# Mutational analysis of a nanobody designed against an antitoxin domain

The target was the antitoxin Xre/MbcA/ParS-like toxin-binding domain-containing protein from Terriglobia.

Target sequence: MATTPSNREFETIPPGRFITLSVRAGEVFANHQKALGWLQTPNPSLSGRTPLEATATEEGFQEADEVLTRIEFGVLG

Starting nanobody, numbered sequentially along the chain: QVQLVESGGGLVQAGASLRLSCAASGSTFTDGIEFRGWYRQAPGKQRELVAAIVLESGIPNYADSVKGRFTISRDRAKNMVYLQMNSLKPEDTAVYYCNFTEIYGGKLTDSWGQGTQVTVSS

This is the structural model for those sequences.
């Protein structure tokens, strides 16, 4: 691995909302194709936005994350 | 390990366009959710996401500050990622980093390039 000039810029960086939601979806569905499908499908609980689109704002991210929480605890299944 | 090399940075005037490219080489982990992206870091600021794209579908996501001006794309066959930057502003000045992210079983793995400088003068 090539050494960067200082490495401070490449230390741990918190993922943005987009990546954070995708990590959560991967955990919840335990199947990457299902997780990706959910992330990219318009959702009535998100006013017709996809979960990925919802991450454009903090409010939308929280709404999408709540949908995952309901799925995770088997509320719909 | 993946090695990522950015190119296309430079000094331009406000209102100009630039196209950044990111070439990947080496082995990748391809069984998970795959993202390609661009981040930037201006002096005195935290590194921020500029744009990301889902590798399989090509669905993009953009920071609010660049929506309508920047376009991310990828070429899966060539393992390339691009950022078309139009209507550049002085506040777009930063080092831009290419990022490959994979999510598998909820575990995140990142790869980063060395960065390319973009400077927009007024």
């Amino acid at each position: 691995m090539a050494t960067t000039p200082s490495n401070r810029e490449f230390e741990t960086i918190p993922p943005g909302r987009f990546i954070t939601l995708s990590v959560r979806a991967g955990e919840v569905f335990a199947n990457h194709q299902k997780a990706l499908g959910w992330l990219q499908t318009p959702n009535p609980s998100l006013s017709g936005r996809t979960p990925l689109e919802a991450t454009a704002t903090e409010e939308g991210f929280q709404e999408a994350d709540e949908v995952l929480t309901r799925i995770e605890f088997g509320v719909l299944g | 390990q993946v090695q990522l090399v950015e190119s296309g940075g430079g000094l331009v005037q406000a209102g100009a366009s630039l196209r950044l490219s990111c070439a990947a080489s080496g082995s990748t982990f391809t069984d998970g959710i795959e993202f390609r992206g661009w981040y930037r870091q201006a002096p005195g600021k935290q590194r921020e996401l500029v744009a990301a794209i889902v590798l399989e579908s090509g669905i993009p996501n953009y920071a609010d500050s660049v929506k309508g001006r920047f376009t991310i794309s990828r070429d899966r066959a060539k393992n390339m990622v691009y950022l078309q930057m139009n209507s550049l502003k002085p506040e777009d000045t930063a080092v831009y980093y290419c990022n490959f992210t994979e999510i598998y079983g909820g575990k995140l793995t990142d790869s980063w390039g060395q960065g390319t400088q973009v400077t927009v003068s007024s």

All structures and outcomes described here are predictions from a structural model, plausible but not verified by experiment.

## 1. I33N/F35H/I103F

I33N/F35H/I103F was predicted to be damaging relative to the starting nanobody, the initial working design. It made two hydrophobic CDR1 positions more polar and placed an aromatic ring in CDR3. Neither sequence docked reliably, so contacts could not explain the decline.

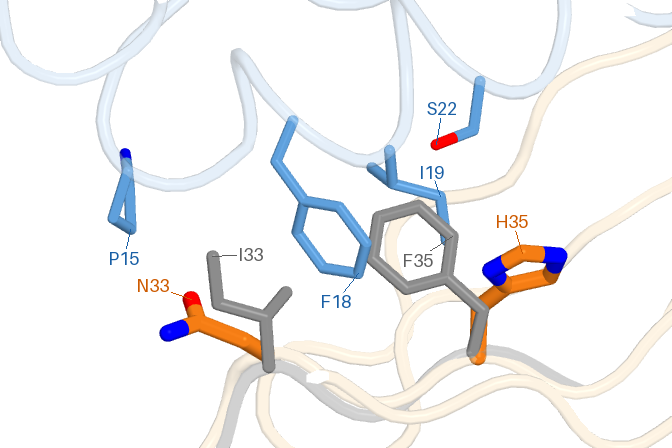
I33N/F35H (old side chains gray, new orange) near target P15, F18, I19 and S22 (blue), with the earlier binder overlaid on the mutant's pose. Dashes in these pictures mark polar contacts in a single prediction; only those that persist from model to model count as bonds in the text.

## 2. G32V/F35M/I103V

The predicted effect of G32V/F35M/I103V was negative. In CDR1, a flexible glycine became β-branched and a ring became a pliable chain, while the CDR3 side chain was shortened. The binding mode remained uncertain, and the mutations' separate effects were unknown.

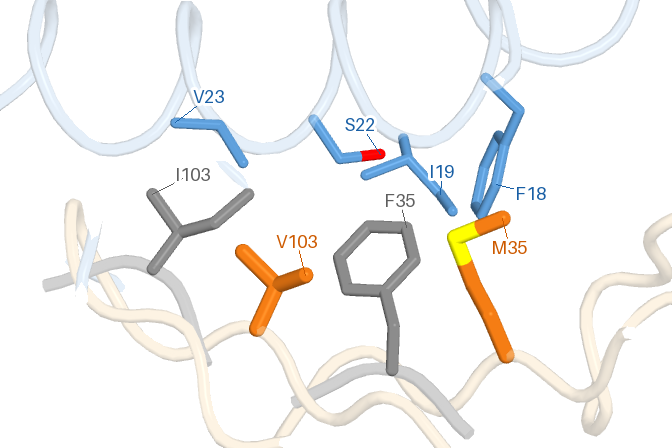
F35M and I103V with target F18, I19, S22 and V23.

## 3. I33P/I59V/I103V

I33P/I59V/I103V was predicted to be damaging. Proline constrains the CDR1 backbone, and the valines each removed a methyl group, from CDR2 and CDR3. No dependable complex emerged to show which mattered.

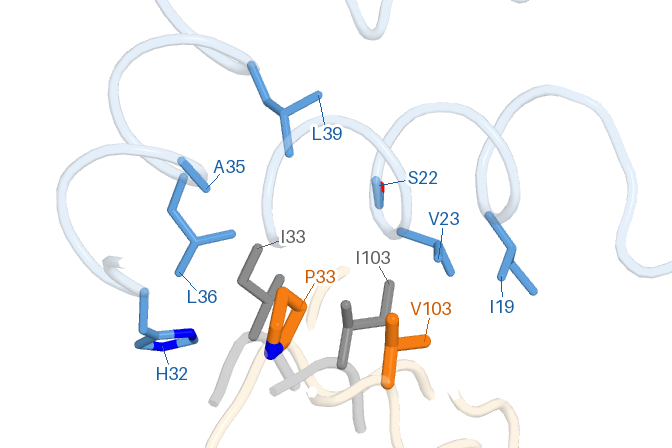
I33P and I103V beside target I19, S22, V23, H32, L36 and L39.

## 4. I103A

I103A was predicted to be tolerated, but was not adopted. Removing most of this CDR3 side chain made little difference to a nanobody that still lacked a defined position on the target.

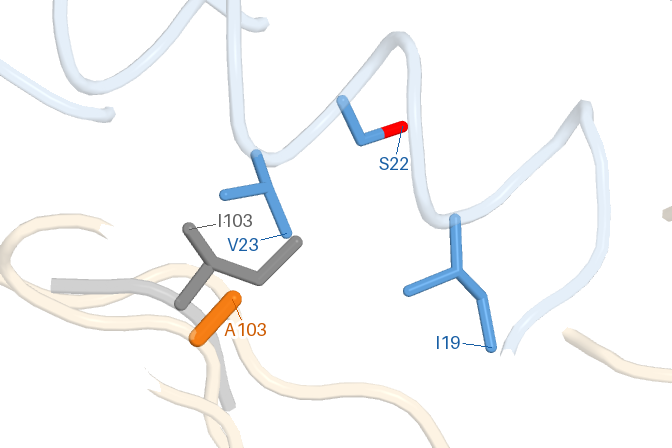
I103A near target I19, S22 and V23.

## 5. D31F

The predicted effect of D31F was neutral. Exchanging a CDR1 carboxylate for an aromatic ring left the docking unresolved, and the nanobody kept D31.

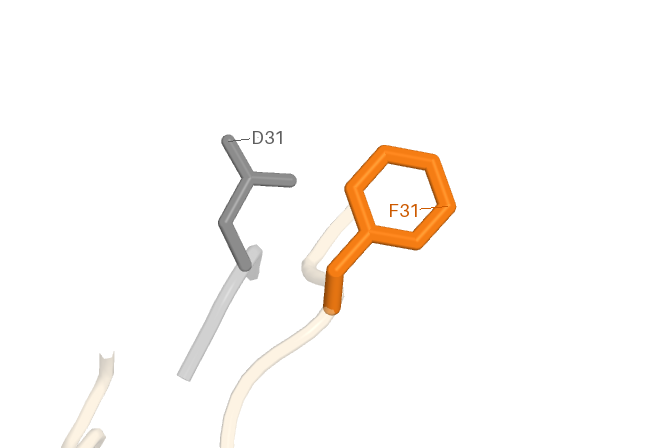
D31F, with no target residue close enough to be drawn.

## 6. I59L

I59L was predicted to be tolerated. This CDR2 mutation altered branching while preserving size and hydrophobicity. It yielded no reliable binding mode and was not retained.

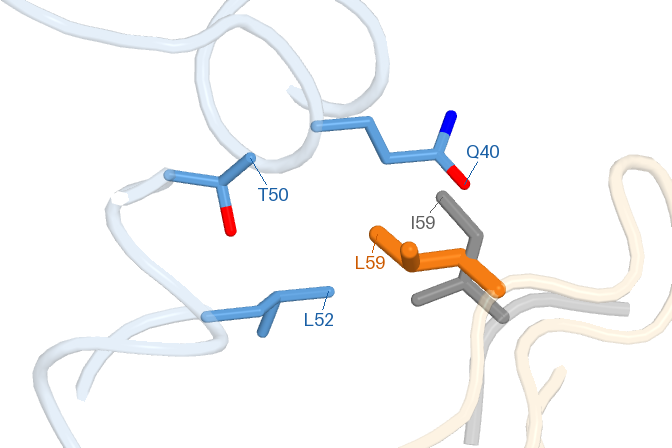
I59L with target Q40, T50 and L52.

## 7. F35P/A52E/T101N

For F35P/A52E/T101N, the predicted effect was negative. The mutant introduced proline into CDR1, a charge into CDR2 and an amide into CDR3. Its placement was too uncertain to support a structural explanation.

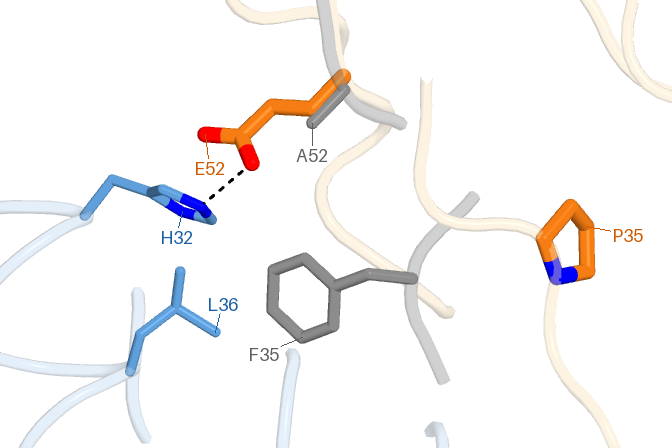
F35P and A52E near target H32 and L36, with the earlier binder overlaid on the mutant's pose.

## 8. V54D

V54D was predicted to be damaging. The result suggested that this CDR2 position suited a hydrophobic side chain better than a carboxylate, although no trustworthy contacts were available to confirm it.

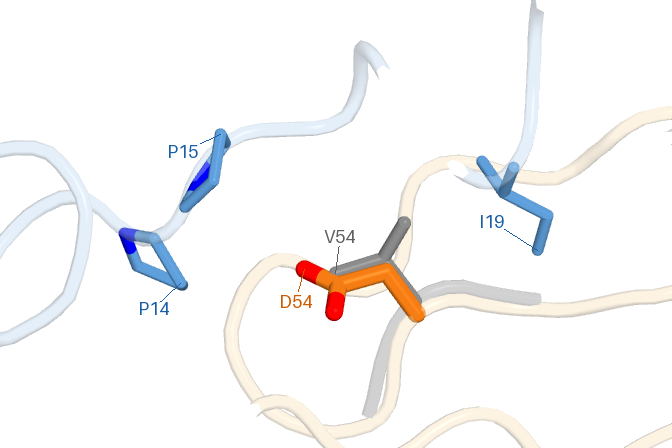
V54D near target P14, P15 and I19, with the earlier binder overlaid on the mutant's pose.

## 9. I33L/P60K/I103V

I33L/P60K/I103V was predicted to be advantageous and became the working design. A well-defined complex now appeared. Nanobody L33 in CDR1 rested against target L36, and V103 in CDR3 lay against target S22 and V23, placing aliphatic side chains on largely nonpolar helical surfaces. In CDR2, K60 only grazed target F18, though removing proline may have freed the backbone.

No mutation could be credited alone. I103V had also appeared in mutants 2 and 3, so it did not guarantee stable docking.

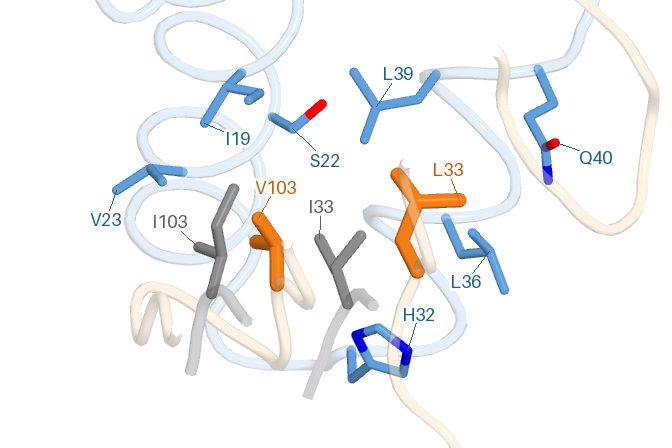
I33L and I103V among target I19, S22, V23, H32, L36, L39 and Q40.

## 10. F35V

The predicted effect of F35V was negative. The nanobody's F35 ring in CDR1 had covered target F18, I19 and S22, and with valine the complex was no longer reliably defined. In this background, the smaller side chain may have left too little hydrophobic contact.

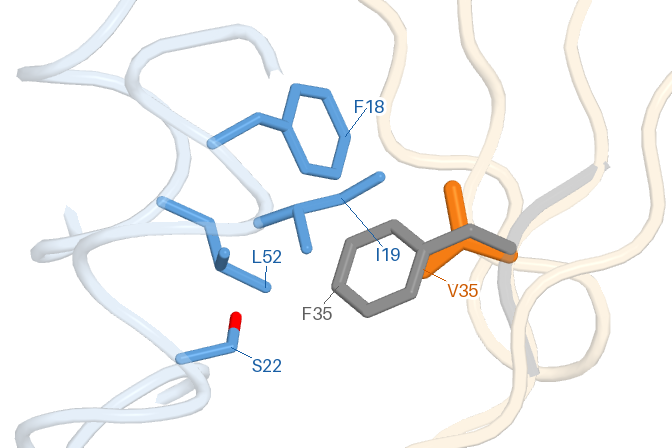
F35V with target F18, I19, S22 and L52, the mutant superposed on the earlier pose.

## 11. D31Q/S57H/V103L

D31Q/S57H/V103L was predicted to be damaging. Nanobody D31 had hydrogen-bonded through its backbone to target H32, S57 in CDR2 had made no persistent contact, and V103 had met target S22 and V23. The mutant did not dock convincingly. Leucine may have fitted the V103 site poorly, but the other mutations could also have been responsible.

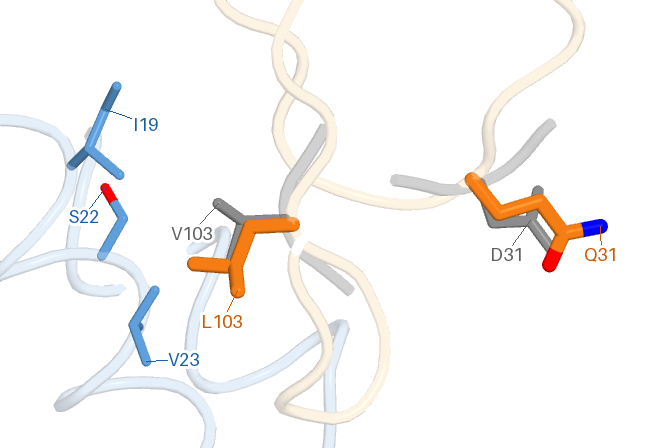
V103L and D31Q with target I19, S22 and V23, the mutant superposed on the earlier pose.

## 12. G32Y/N61W

G32Y/N61W had a negative predicted effect. Nanobody G32 in CDR1 had brushed target H32, while N61 in CDR2 had leaned on target F18. With large aromatic residues at both positions, the binding mode became uncertain, perhaps through crowding or the loss of glycine's flexibility.

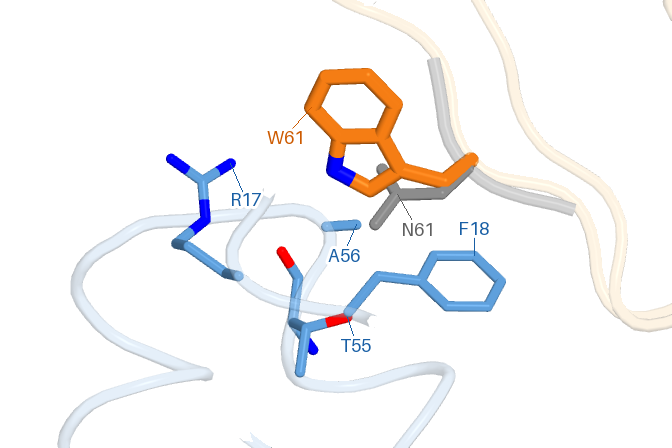
N61W near target R17, F18, T55 and A56, the mutant superposed on the earlier pose.

## 13. D110S

D110S was predicted to be advantageous and was carried forward. Neither residue at this CDR3 position touched the target consistently, and framework Y39 lost its contact with target I13. The contacts therefore did not explain the gain; removing the charge may have acted indirectly.

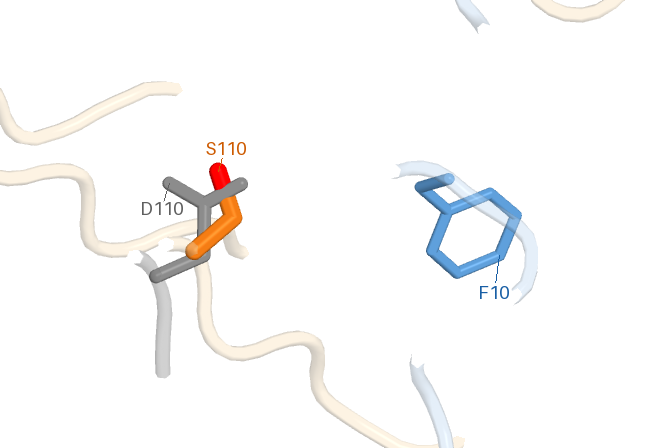
D110S near target F10.

## 14. N61D/V103Q/L108K

N61D/V103Q/L108K was predicted to be severely damaging. In the working design, nanobody N61 touched target F18 and hydrogen-bonded to the side chain and backbone of target T55. In CDR3, V103 contacted target S22 and V23, and L108 covered target I19 and V23.

The mutant lost any dependable binding mode. Aspartate lacks asparagine's side-chain hydrogen-bond donor, and glutamine and lysine brought polar groups to a hydrophobic patch. Each was a plausible liability, but none was tested alone.

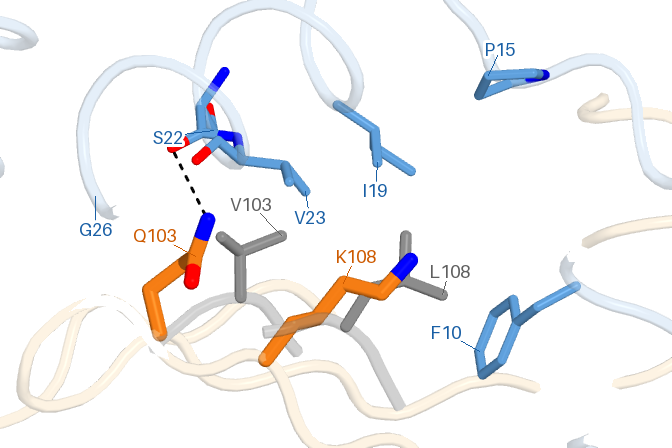
V103Q and L108K with target F10, P15, I19, S22, V23 and G26.

## 15. V103I/Y104N

The predicted effect of V103I/Y104N in CDR3 was negative. Isoleucine preserved the contacts with target S22 and V23, while N104 hydrogen-bonded to target H32 in place of the tyrosine's packing.

The nanobody also shifted. Its Y39 regained target I13, but its F35, T101 and L108 separated from target L52, I19 and V23, respectively. The new interactions apparently did not make up for the lost packing.

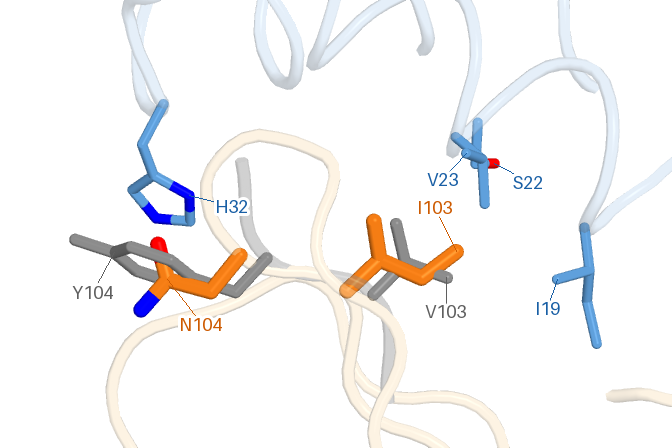
V103I and Y104N beside target I19, S22, V23 and H32.

## 16. I59V/G105N

I59V/G105N was predicted to be advantageous, and both mutations entered the working design. In CDR2, V59 kept the isoleucine's contacts with target L52 and E53 but no longer reached target F18. In CDR3, G105 had only skimmed target G26 and H32, whereas N105 hydrogen-bonded to the H32 backbone, possibly anchoring the loop.

Elsewhere, nanobody Y39 met target I13, framework Q46 hydrogen-bonded to the backbone of target T12, and L108 reached target F10, while F35 lost target L52. The gain could not be assigned to either mutation individually.

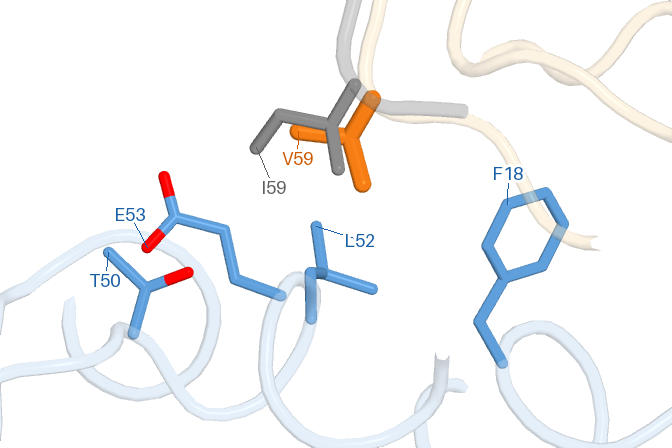
I59V with target F18, T50, L52 and E53.

## 17. S57V

S57V was predicted to be damaging. The CDR2 serine had made marginal contact with target Q40, and valine added only a glancing contact with target L52. Nanobody L108 gained a backbone hydrogen bond to target N7, but Y39 lost its packing against target P15 and N61 lost a hydrogen bond to target T55. Those losses may have outweighed the gains.

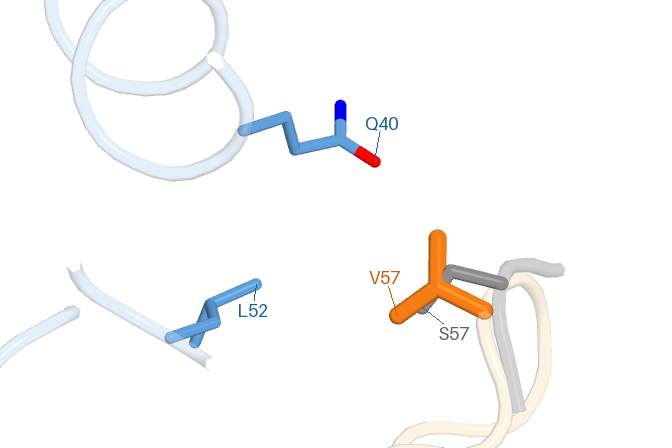
S57V near target Q40 and L52.

## 18. F35V/L108A

F35V/L108A had a positive predicted effect and became the working design. Nanobody V35 retained target F18 and I19 but gave up S22. L108 had packed against target E9, F10 and V23, whereas A108 only brushed I19 and V23. Nanobody L33 and V54 now reached target L52, V59 exchanged target L52 for F18, and Y39 lost its packing on target P15.

The smaller side chains may have let CDR1 and CDR2 settle around target F18 and L52. F35V alone had been damaging in mutant 10, so its effect apparently depended on L108A, the mutations adopted in between, or both.

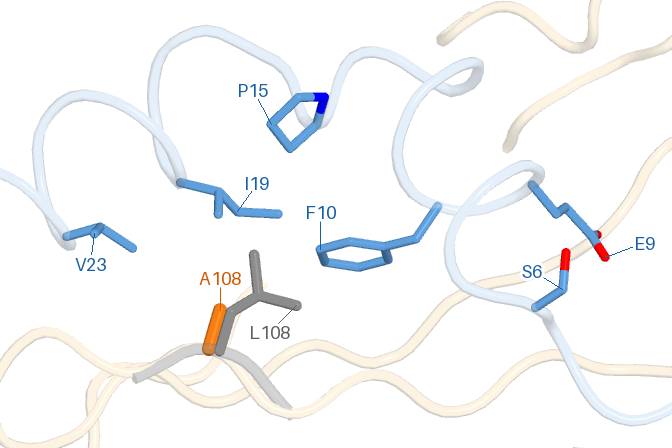
L108A with target S6, E9, F10, P15, I19 and V23.

## 19. E56I

E56I was predicted to be advantageous and was retained. Neither glutamate nor isoleucine at this CDR2 position made lasting contact with the target, so the interface offered no direct explanation. A change in loop conformation or charge may have contributed.

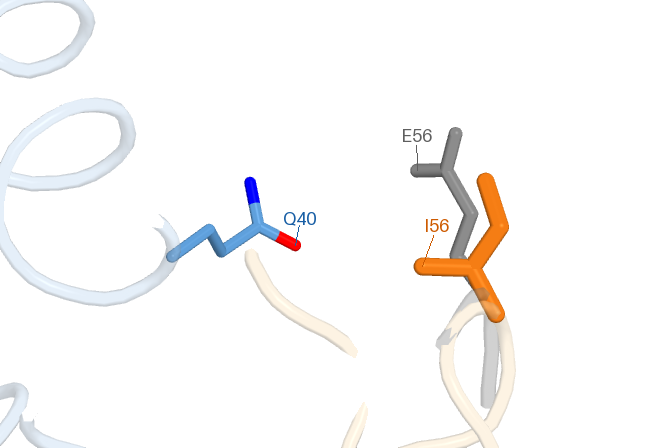
E56I near target Q40.

## Final design and interface preferences

The best design combined I33L/F35V/E56I/I59V/P60K/I103V/G105N/L108A/D110S. It was predicted to be far better than the starting nanobody and had a confidently modelled interface.

Final sequence: QVQLVESGGGLVQAGASLRLSCAASGSTFTDGLEVRGWYRQAPGKQRELVAAIVLISGVKNYADSVKGRFTISRDRAKNMVYLQMNSLKPEDTAVYYCNFTEVYNGKATSSWGQGTQVTVSS

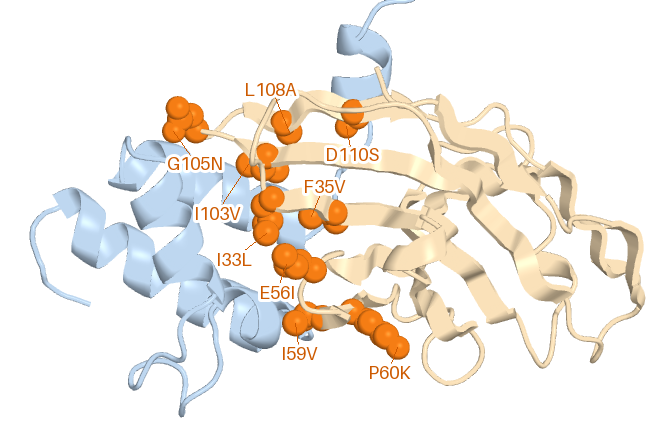
The final complex, with the target pale blue, the nanobody pale orange and side chains differing from the start as orange spheres.

The predictions favored aliphatic side chains of modest size against the target's hydrophobic helices. Target F18 was central, contacted by nanobody V35, A52, V54, V59 and N61. Nanobody L33 covered target L36 and, with V54, target L52. Nanobody V35 and T101 met target I19, and V103 fitted against target S22 and V23. Framework Y39, R47 and W112 extended the packing to target I13.

Around this core, the models favored asparagines able to hydrogen-bond to the target's backbone: N61 at target T55 and A56, and N105 at target H32. That histidine also received packing from nanobody Y104 and a backbone hydrogen bond from D31, while the nanobody's Y39 hydrogen-bonded to the backbone of target P15. Framework K67 remained near target R17, a possible repulsion that was not tested.

Uncharged residues were preferred at nanobody positions 56 and 110, despite their lack of steady contact. The predictions disfavored aspartate at 54, valine at 57, and shrinking F35 alone in an earlier background that still carried L108. Combinations that placed bulky aromatics at 32 and 61, replaced Y104 alongside V103I, or introduced charged and polar groups at 61, 103 and 108 were also disfavored, the last most strongly.